# Substitutions in a minibinder against a dinitrogenase iron-molybdenum cofactor protein

The target was the Bacillota protein annotated as dinitrogenase iron-molybdenum cofactor, possibly a single domain of it.

Target sequence: MMKIAVAAEGDKVSLHFGKCPEFRVFHVEGGKVQALETLRNPGDEPGAIPDFLAEHGVSVVIAGGMGPRAEKLLKDSGIQVVTGVLGPVEDIVKSYLEGSL

Starting binder: NEEEEDPGLAPEDRMTLDQVKEFLANVLLSARQLFEKHRGSKKGRAEVKELLKAVIDAYKEDIREYITNPRKKRRALDMVDKGYAEVMAAN

In silico complex, binder last:
């Protein structure tokens, strides 16, 4: 079981990891999405979001953009970080699972 | 390398030029894929253009915040502007 968190605004990947309204967390097993969980952004205190996602057992974070401190904190927690991603959340998760992201 | 050091920023708050290059490669690839998906749709392509501009503008603000060395900042902004212009000219 792995968890993929996508910084989301509506149906699209959010431009900003730290300012997105929510994270859509996809629970994946055997290359297939088994469940979807929506987590509200806990706030923008330094380190709060990376700690929050790590505590939820997130393995991968996908966002449009992200500051260098957040990126370092996520990576230091063993979380894969993918930035520079645009478009519908569902398309992006599919592409990630297919190895084309 | 003192030339790339960013005065006033702790090391963990500094954006590297390699991070800028990686982000730019990813976002331009993502944009090209979206333009292809909306080939033949004037409305769809216009929406991709708006999205790309928004993410590029947001990232340029990150560059301004996380790079304080003037030469490094100018170089980072120029790379982003060039990549953006190339994708827009092709689409």

All structures and changes in binding described here came from computation, not from experiment.

## 1. Asp13Tyr and Ala31Trp

Binder Asp13, in a loop, formed a salt bridge with target Arg69, while Ala31 in the binder's first helix only grazed target Leu86. Replacing them with tyrosine and tryptophan was predicted to be severely damaging, so the starting design remained the parent, the best design so far. No reliable binding pose emerged. Losing the charge pair or crowding Leu86 could each have been responsible.

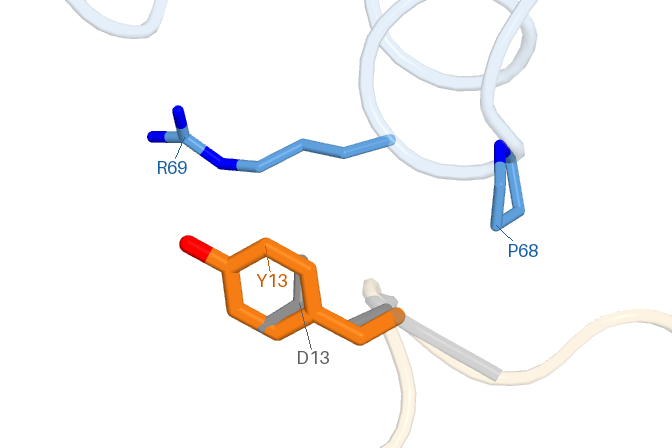
Asp13Tyr beside target Pro68 and Arg69, with the old side chain in gray, the new one in orange and target residues in blue. Only one of the repeated predictions is pictured each time, with dashes for its possible hydrogen bonds; the text goes by what most predictions agree on, which may be fewer bonds.

## 2. Tyr66Arg

Tyr66, in the binder's second helix, rested against the target's Gly67 and Pro68. With arginine there, predicted affinity was far lower, and the substitution was dropped. The variant could not be placed on the target with confidence. Aromatic rings stack well on proline, and a flexible, charged chain was probably a poor replacement, especially near target Arg69.

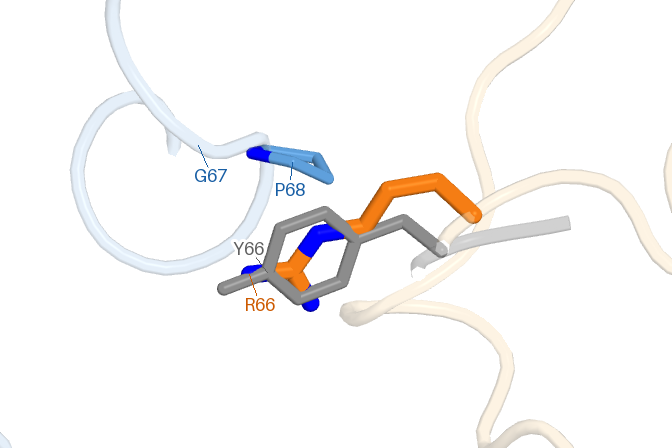
Tyr66Arg with target Gly67 and Pro68.

## 3. Ser30Tyr and Asp62Gln

Ser30, in the first helix, packed against target Leu86 and hydrogen-bonded to its backbone. Asp62, in the second, hardly reached target Met66. The double variant was inferior by the score and was set aside.

Tyr30 touched target Val85, Leu86, Ile92 and Leu101, but the hydrogen bond was gone and binder Val27 lost its packing on Leu86. Gln62 remained marginal. A bulky ring may have been a poor trade for serine's close polar contact, although neither substitution was tested alone.

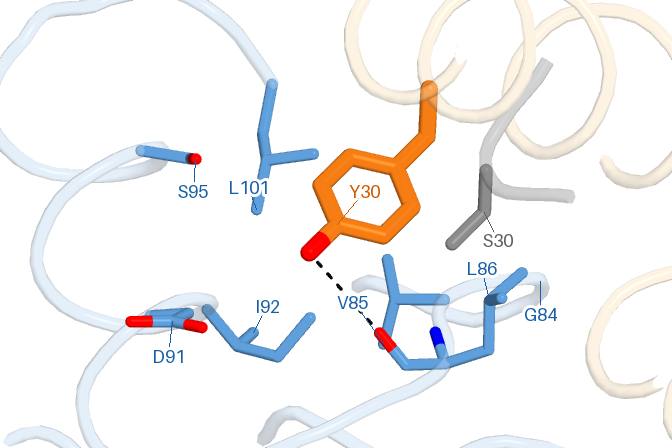
Ser30Tyr among target residues including Val85, Leu86, Ile92 and Leu101.

## 4. Leu52Phe

Leu52, in the second helix, made only glancing contact with target Leu86. Phenylalanine raised the predicted affinity, and this variant became the parent. The ring packed against Leu86, suggesting that a larger hydrophobic side chain closed a gap that leucine had left. Binder Glu12 stopped packing on target Lys72, which did not cancel the gain.

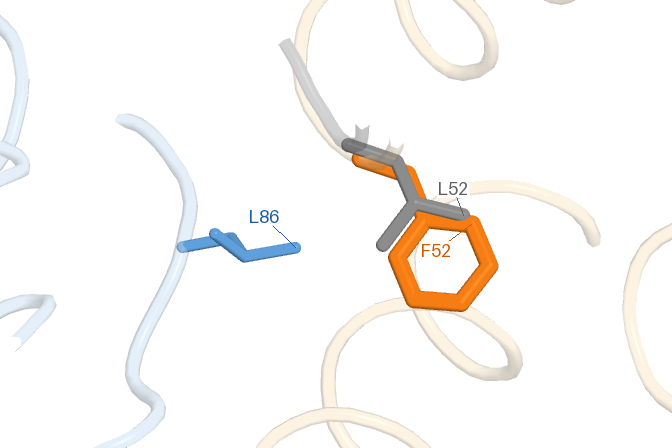
Leu52Phe next to target Leu86.

## 5. Phe23Gln

In the first helix, Phe23 lay across the target's Thr83 and Gly84. The modelled interface deteriorated sharply with glutamine, and the parent was kept.

Gln23 only brushed target Glu71 and Thr83. Binder Ala58 gained packing on target Leu15, but Glu12 lost its packing on target Arg69, as did Val27 on target Leu86. Glycine leaves the backbone exposed, and a flat ring probably covered Gly84 much better than a flexible amide could.

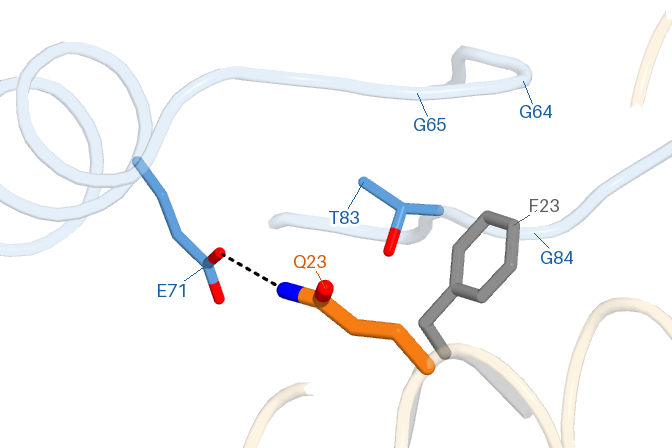
Phe23Gln near target Glu71, Thr83 and Gly84.

## 6. Glu22Arg

Glu22, also in the first helix, sat close to the like charge of target Glu71. Reversing its charge was predicted to be tolerated, with essentially no change, and was not carried forward. Arg22 formed a salt bridge with Glu71 but also came near target Lys75, so it may simply have exchanged one repulsion for another.

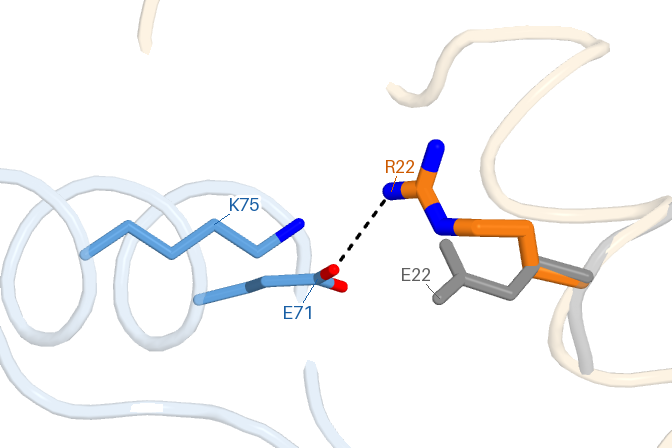
Glu22Arg with target Glu71 and Lys75.

## 7. Val55Tyr

From the second helix, Val55 packed against target Leu15, Gly64 and Leu86. Predicted binding was weaker with tyrosine, so valine stayed.

Tyr55 kept those contacts, added target Val85 and hydrogen-bonded to the backbone of target Val13 and Val85. These contacts did not explain the decline. Possibly the long side chain fitted only with strain, or its hydrogen bonds did not repay the cost of stripping water from the hydroxyl.

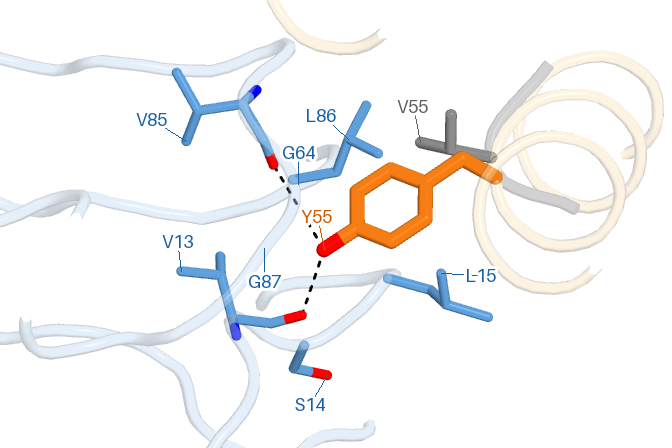
Val55Tyr among target Val13, Leu15, Gly64, Val85 and Leu86.

## 8. Leu34Trp

Leu34, in the first helix, was another of the side chains packed around target Leu86. The tryptophan variant was far inferior by the score and was discarded. The binder adopted a different pose, with Trp34 against target Gly84 instead. The indole was probably too large for the space beside Leu86 in the original arrangement.

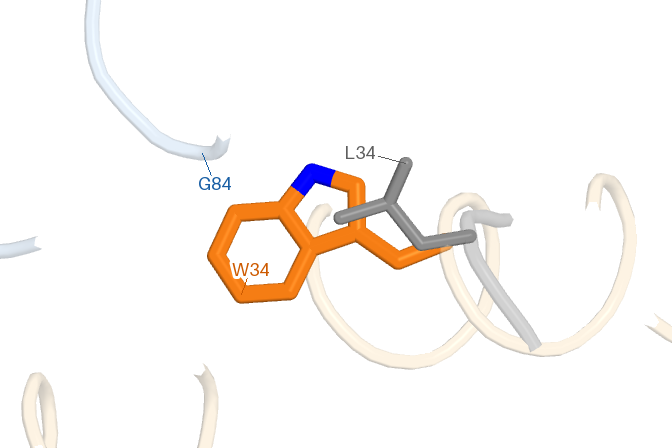
Leu34Trp with target Gly84, the parent overlaid on the variant's pose.

## 9. Asn26Met and Ser30Asp

Both of these first-helix residues hydrogen-bonded to the target's backbone, Asn26 at Thr83 and Ser30 at Leu86, and they packed on target Gly84 and Leu86, respectively. Predicted affinity fell steeply when they became methionine and aspartate, leaving the parent in place.

No dependable pose was found. Methionine cannot reproduce an amide's hydrogen bonding, and aspartate would put a charge beside a hydrophobic residue. Either could have contributed.

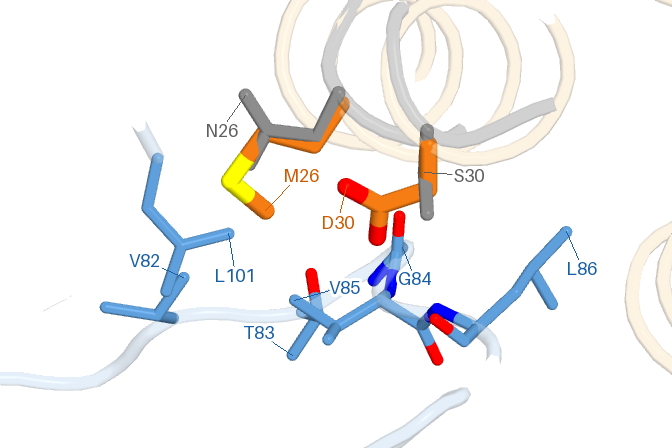
Ser30Asp and Asn26Met near target Thr83, Gly84, Val85 and Leu86, the variant overlaid on the parent's pose.

## 10. Val27Ser

Val27, in the first helix, packed on target Gly84 and Leu86 and shared a backbone-to-backbone hydrogen bond with Gly84. Serine was predicted to be damaging and was not kept. The pose changed, and Ser27 had no persistent contact with the target. Serine has the same backbone groups, so valine's hydrophobic side chain had probably helped hold that bond in position.

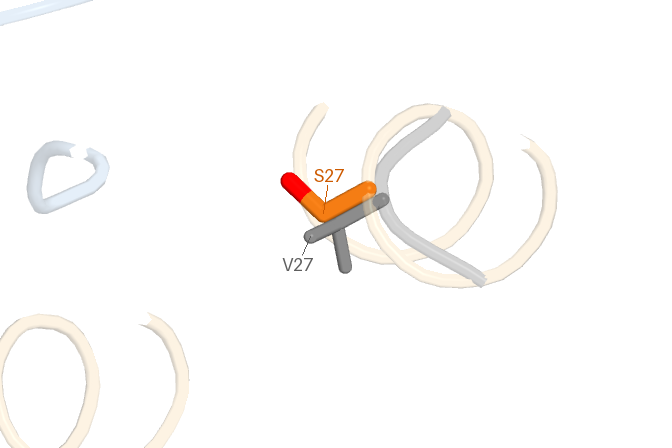
Val27Ser with the parent overlaid on the variant's pose and no target residue near enough to be drawn.

## 11. Tyr66His

In the current parent, binder Tyr66 packed on target Pro68. Histidine left predicted binding about the same, and tyrosine was retained. His66 also packed on Pro68. Together with the arginine result, this suggested that the position needed a flat ring, while the tyrosine hydroxyl mattered little.

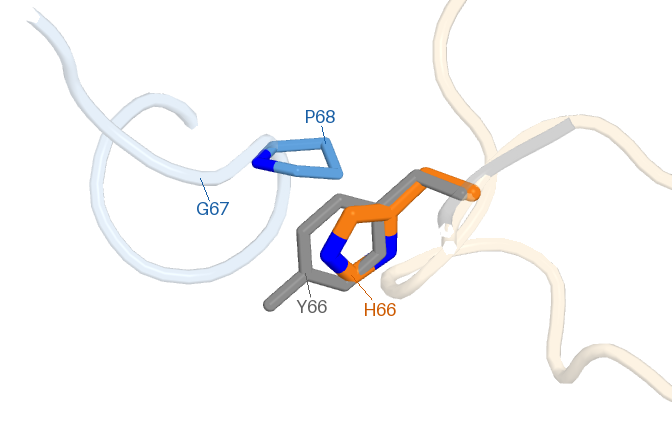
Tyr66His with target Gly67 and Pro68.

## 12. Val55His

Binder Val55, in contact with target Leu15, Gly64 and Leu86, was next changed to histidine. The modelled interface improved, and the new parent carried both Leu52Phe and Val55His.

His55 packed on Leu15 and Leu86. Nearby, binder Leu51 gained contact with target Lys12 and binder Ala54 with target Leu15, although Val27 lost its packing on Leu86. A ring shorter than tyrosine's may have filled the site while letting the second helix settle against the target.

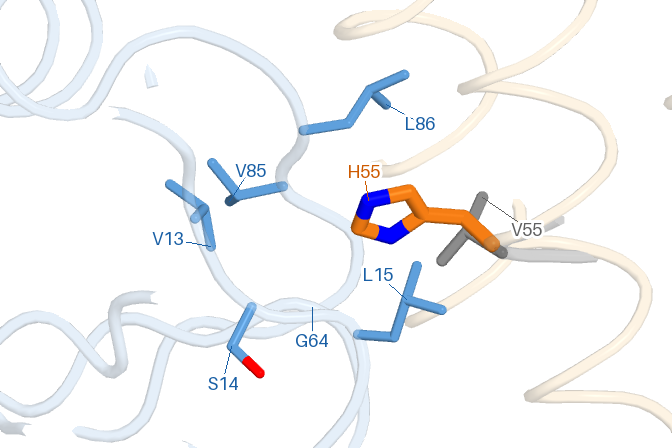
Val55His among target Leu15, Gly64, Val85 and Leu86.

## 13. Phe23Gln on the His55 parent

Binder Phe23 still covered target Thr83 and Gly84 when glutamine was tried in this background. Predicted affinity was lower, and the parent stood.

Gln23 scarcely touched target Glu71. Binder His55 gained packing and a hydrogen bond at the backbone of target Gly64, and Phe52 packed more firmly on target Leu86, but Ser30 lost its packing on Leu86 and Leu51 its packing on target Lys12. The decline was milder than before, perhaps because His55 partly compensated for the missing ring.

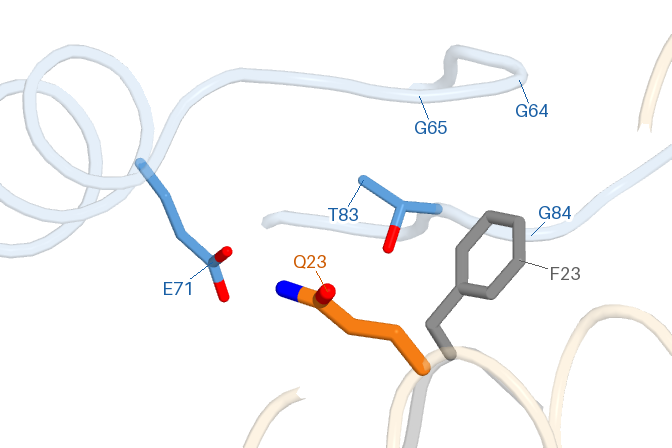
Phe23Gln in the His55 background, near target Gly64, Glu71, Thr83 and Gly84.

## 14. Phe23Gln and Gln33Lys

The same substitution at Phe23 was paired with lysine at Gln33, a first-helix residue that just reached target Ser100. This variant was inferior by the score, and neither change was adopted.

Lys33 hydrogen-bonded to the backbone of Ser100, and binder His55 again bonded to target Gly64. However, Gln23 made little contact, and binder Asn26 lost its hold on target Thr83 and Gly84. A peripheral hydrogen bond apparently could not replace the packing there.

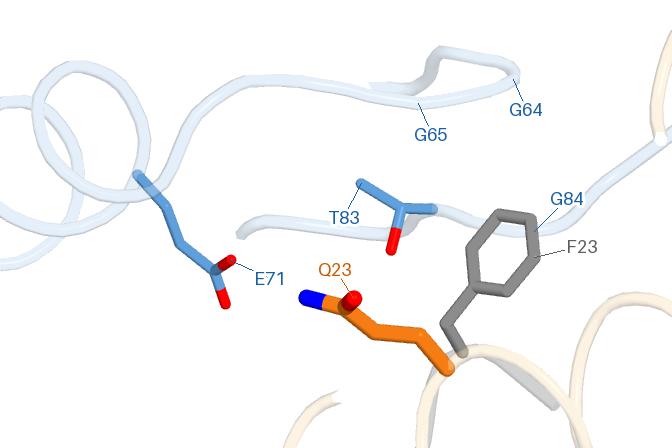
Phe23Gln in the variant that also carried Gln33Lys, near target Glu71, Thr83 and Gly84.

## 15. Phe23Gln and Leu51Glu

Here Phe23Gln was combined with glutamate at Leu51, which packed on target Lys12 and Leu86 from the second helix. Predicted binding was weaker, so the parent was unchanged.

Glu51 formed a salt bridge with Lys12, hydrogen-bonded to the backbone of target Gly87 and still touched Leu86. Gln23 remained nearly out of contact, and binder Val27 lost its backbone bond to target Gly84. Because Phe23Gln alone also lowered predicted affinity, the glutamate was not necessarily harmful, but it did not rescue the variant.

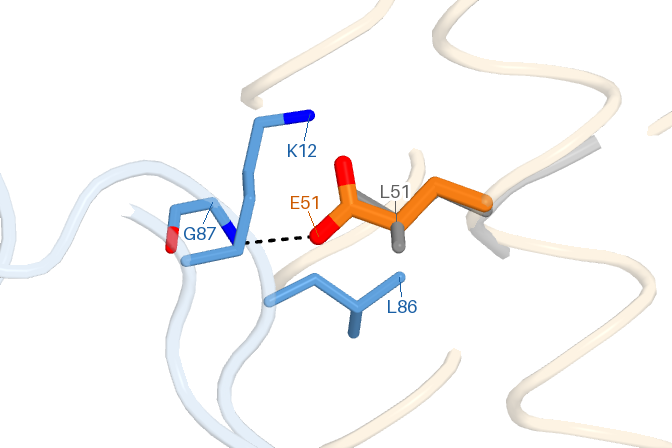
Leu51Glu with target Lys12, Leu86 and Gly87.

## 16. Phe23Trp and Ala31Gly

Binder Phe23, over target Thr83 and Gly84, became tryptophan, and Ala31, at the fringe of target Leu86, became glycine. The pair was predicted to be advantageous, and both were kept.

Trp23 preserved the packing and added a hydrogen bond to the backbone of target Gly64, presumably through its indole NH. Gly31 stayed marginal. Binder Met15 gained packing on target Pro68 and Phe52 on Leu86, while Ser30 lost its packing on Leu86. The tryptophan offered the more obvious explanation, but its effect was not separated from the glycine's.

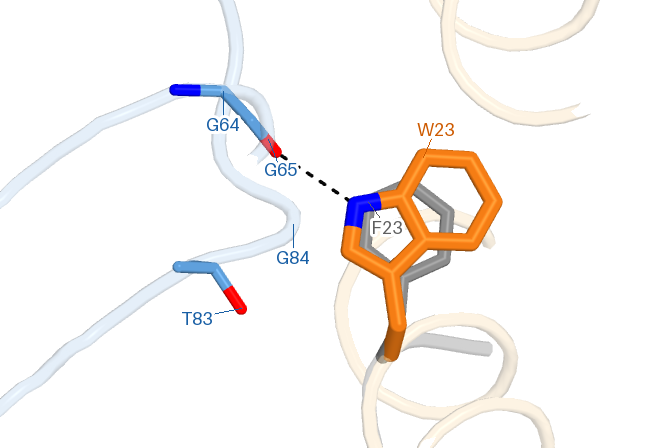
Phe23Trp with target Gly64, Gly65, Thr83 and Gly84.

## What the target wanted from a binder

The best design combined Phe23Trp, Ala31Gly, Leu52Phe and Val55His. Its interface was modelled with confidence, and its predicted affinity was far higher than that of the starting design.

Final binder: NEEEEDPGLAPEDRMTLDQVKEWLANVLLSGRQLFEKHRGSKKGRAEVKELFKAHIDAYKEDIREYITNPRKKRRALDMVDKGYAEVMAAN

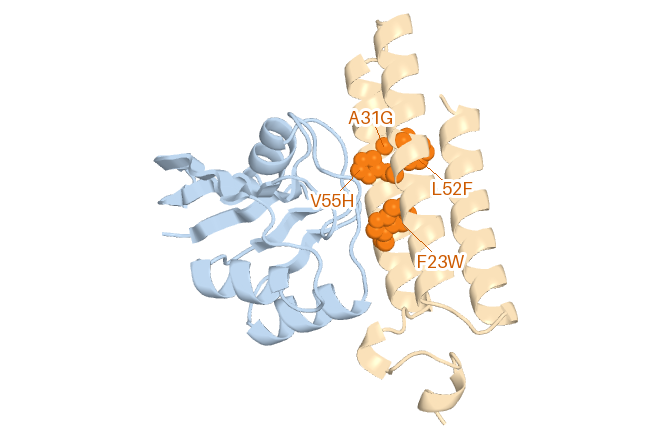
The final complex, with the target in pale blue, the binder in pale orange and side chains that differ from the start as orange spheres.

The predictions favored close coverage of the target's Thr83 to Leu86 stretch. On the binder, that meant an aromatic ring at position 23, hydrophobic Val27 against Gly84, and the small polar Asn26 and Ser30 bonding to the target's backbone. Target Leu86 was best surrounded by binder Leu34, Leu51, Phe52 and His55, with the compact histidine ring also reaching target Leu15. Target Pro68 suited a ring at binder position 66, either tyrosine or histidine. Binder Glu12 against target Arg69 and the salt bridge from binder Lys37 to target Asp91 persisted, though neither position was varied.

The predictions argued against glutamine at binder position 23, serine at 27, tryptophan at 34, tyrosine at 55 and arginine at 66. Variants that replaced Ser30 or Asp13 also fared poorly, though always with a second substitution. Extra salt bridges and hydrogen bonds did not by themselves ensure stronger predicted binding, and they never made up for removing the ring over Thr83 and Gly84.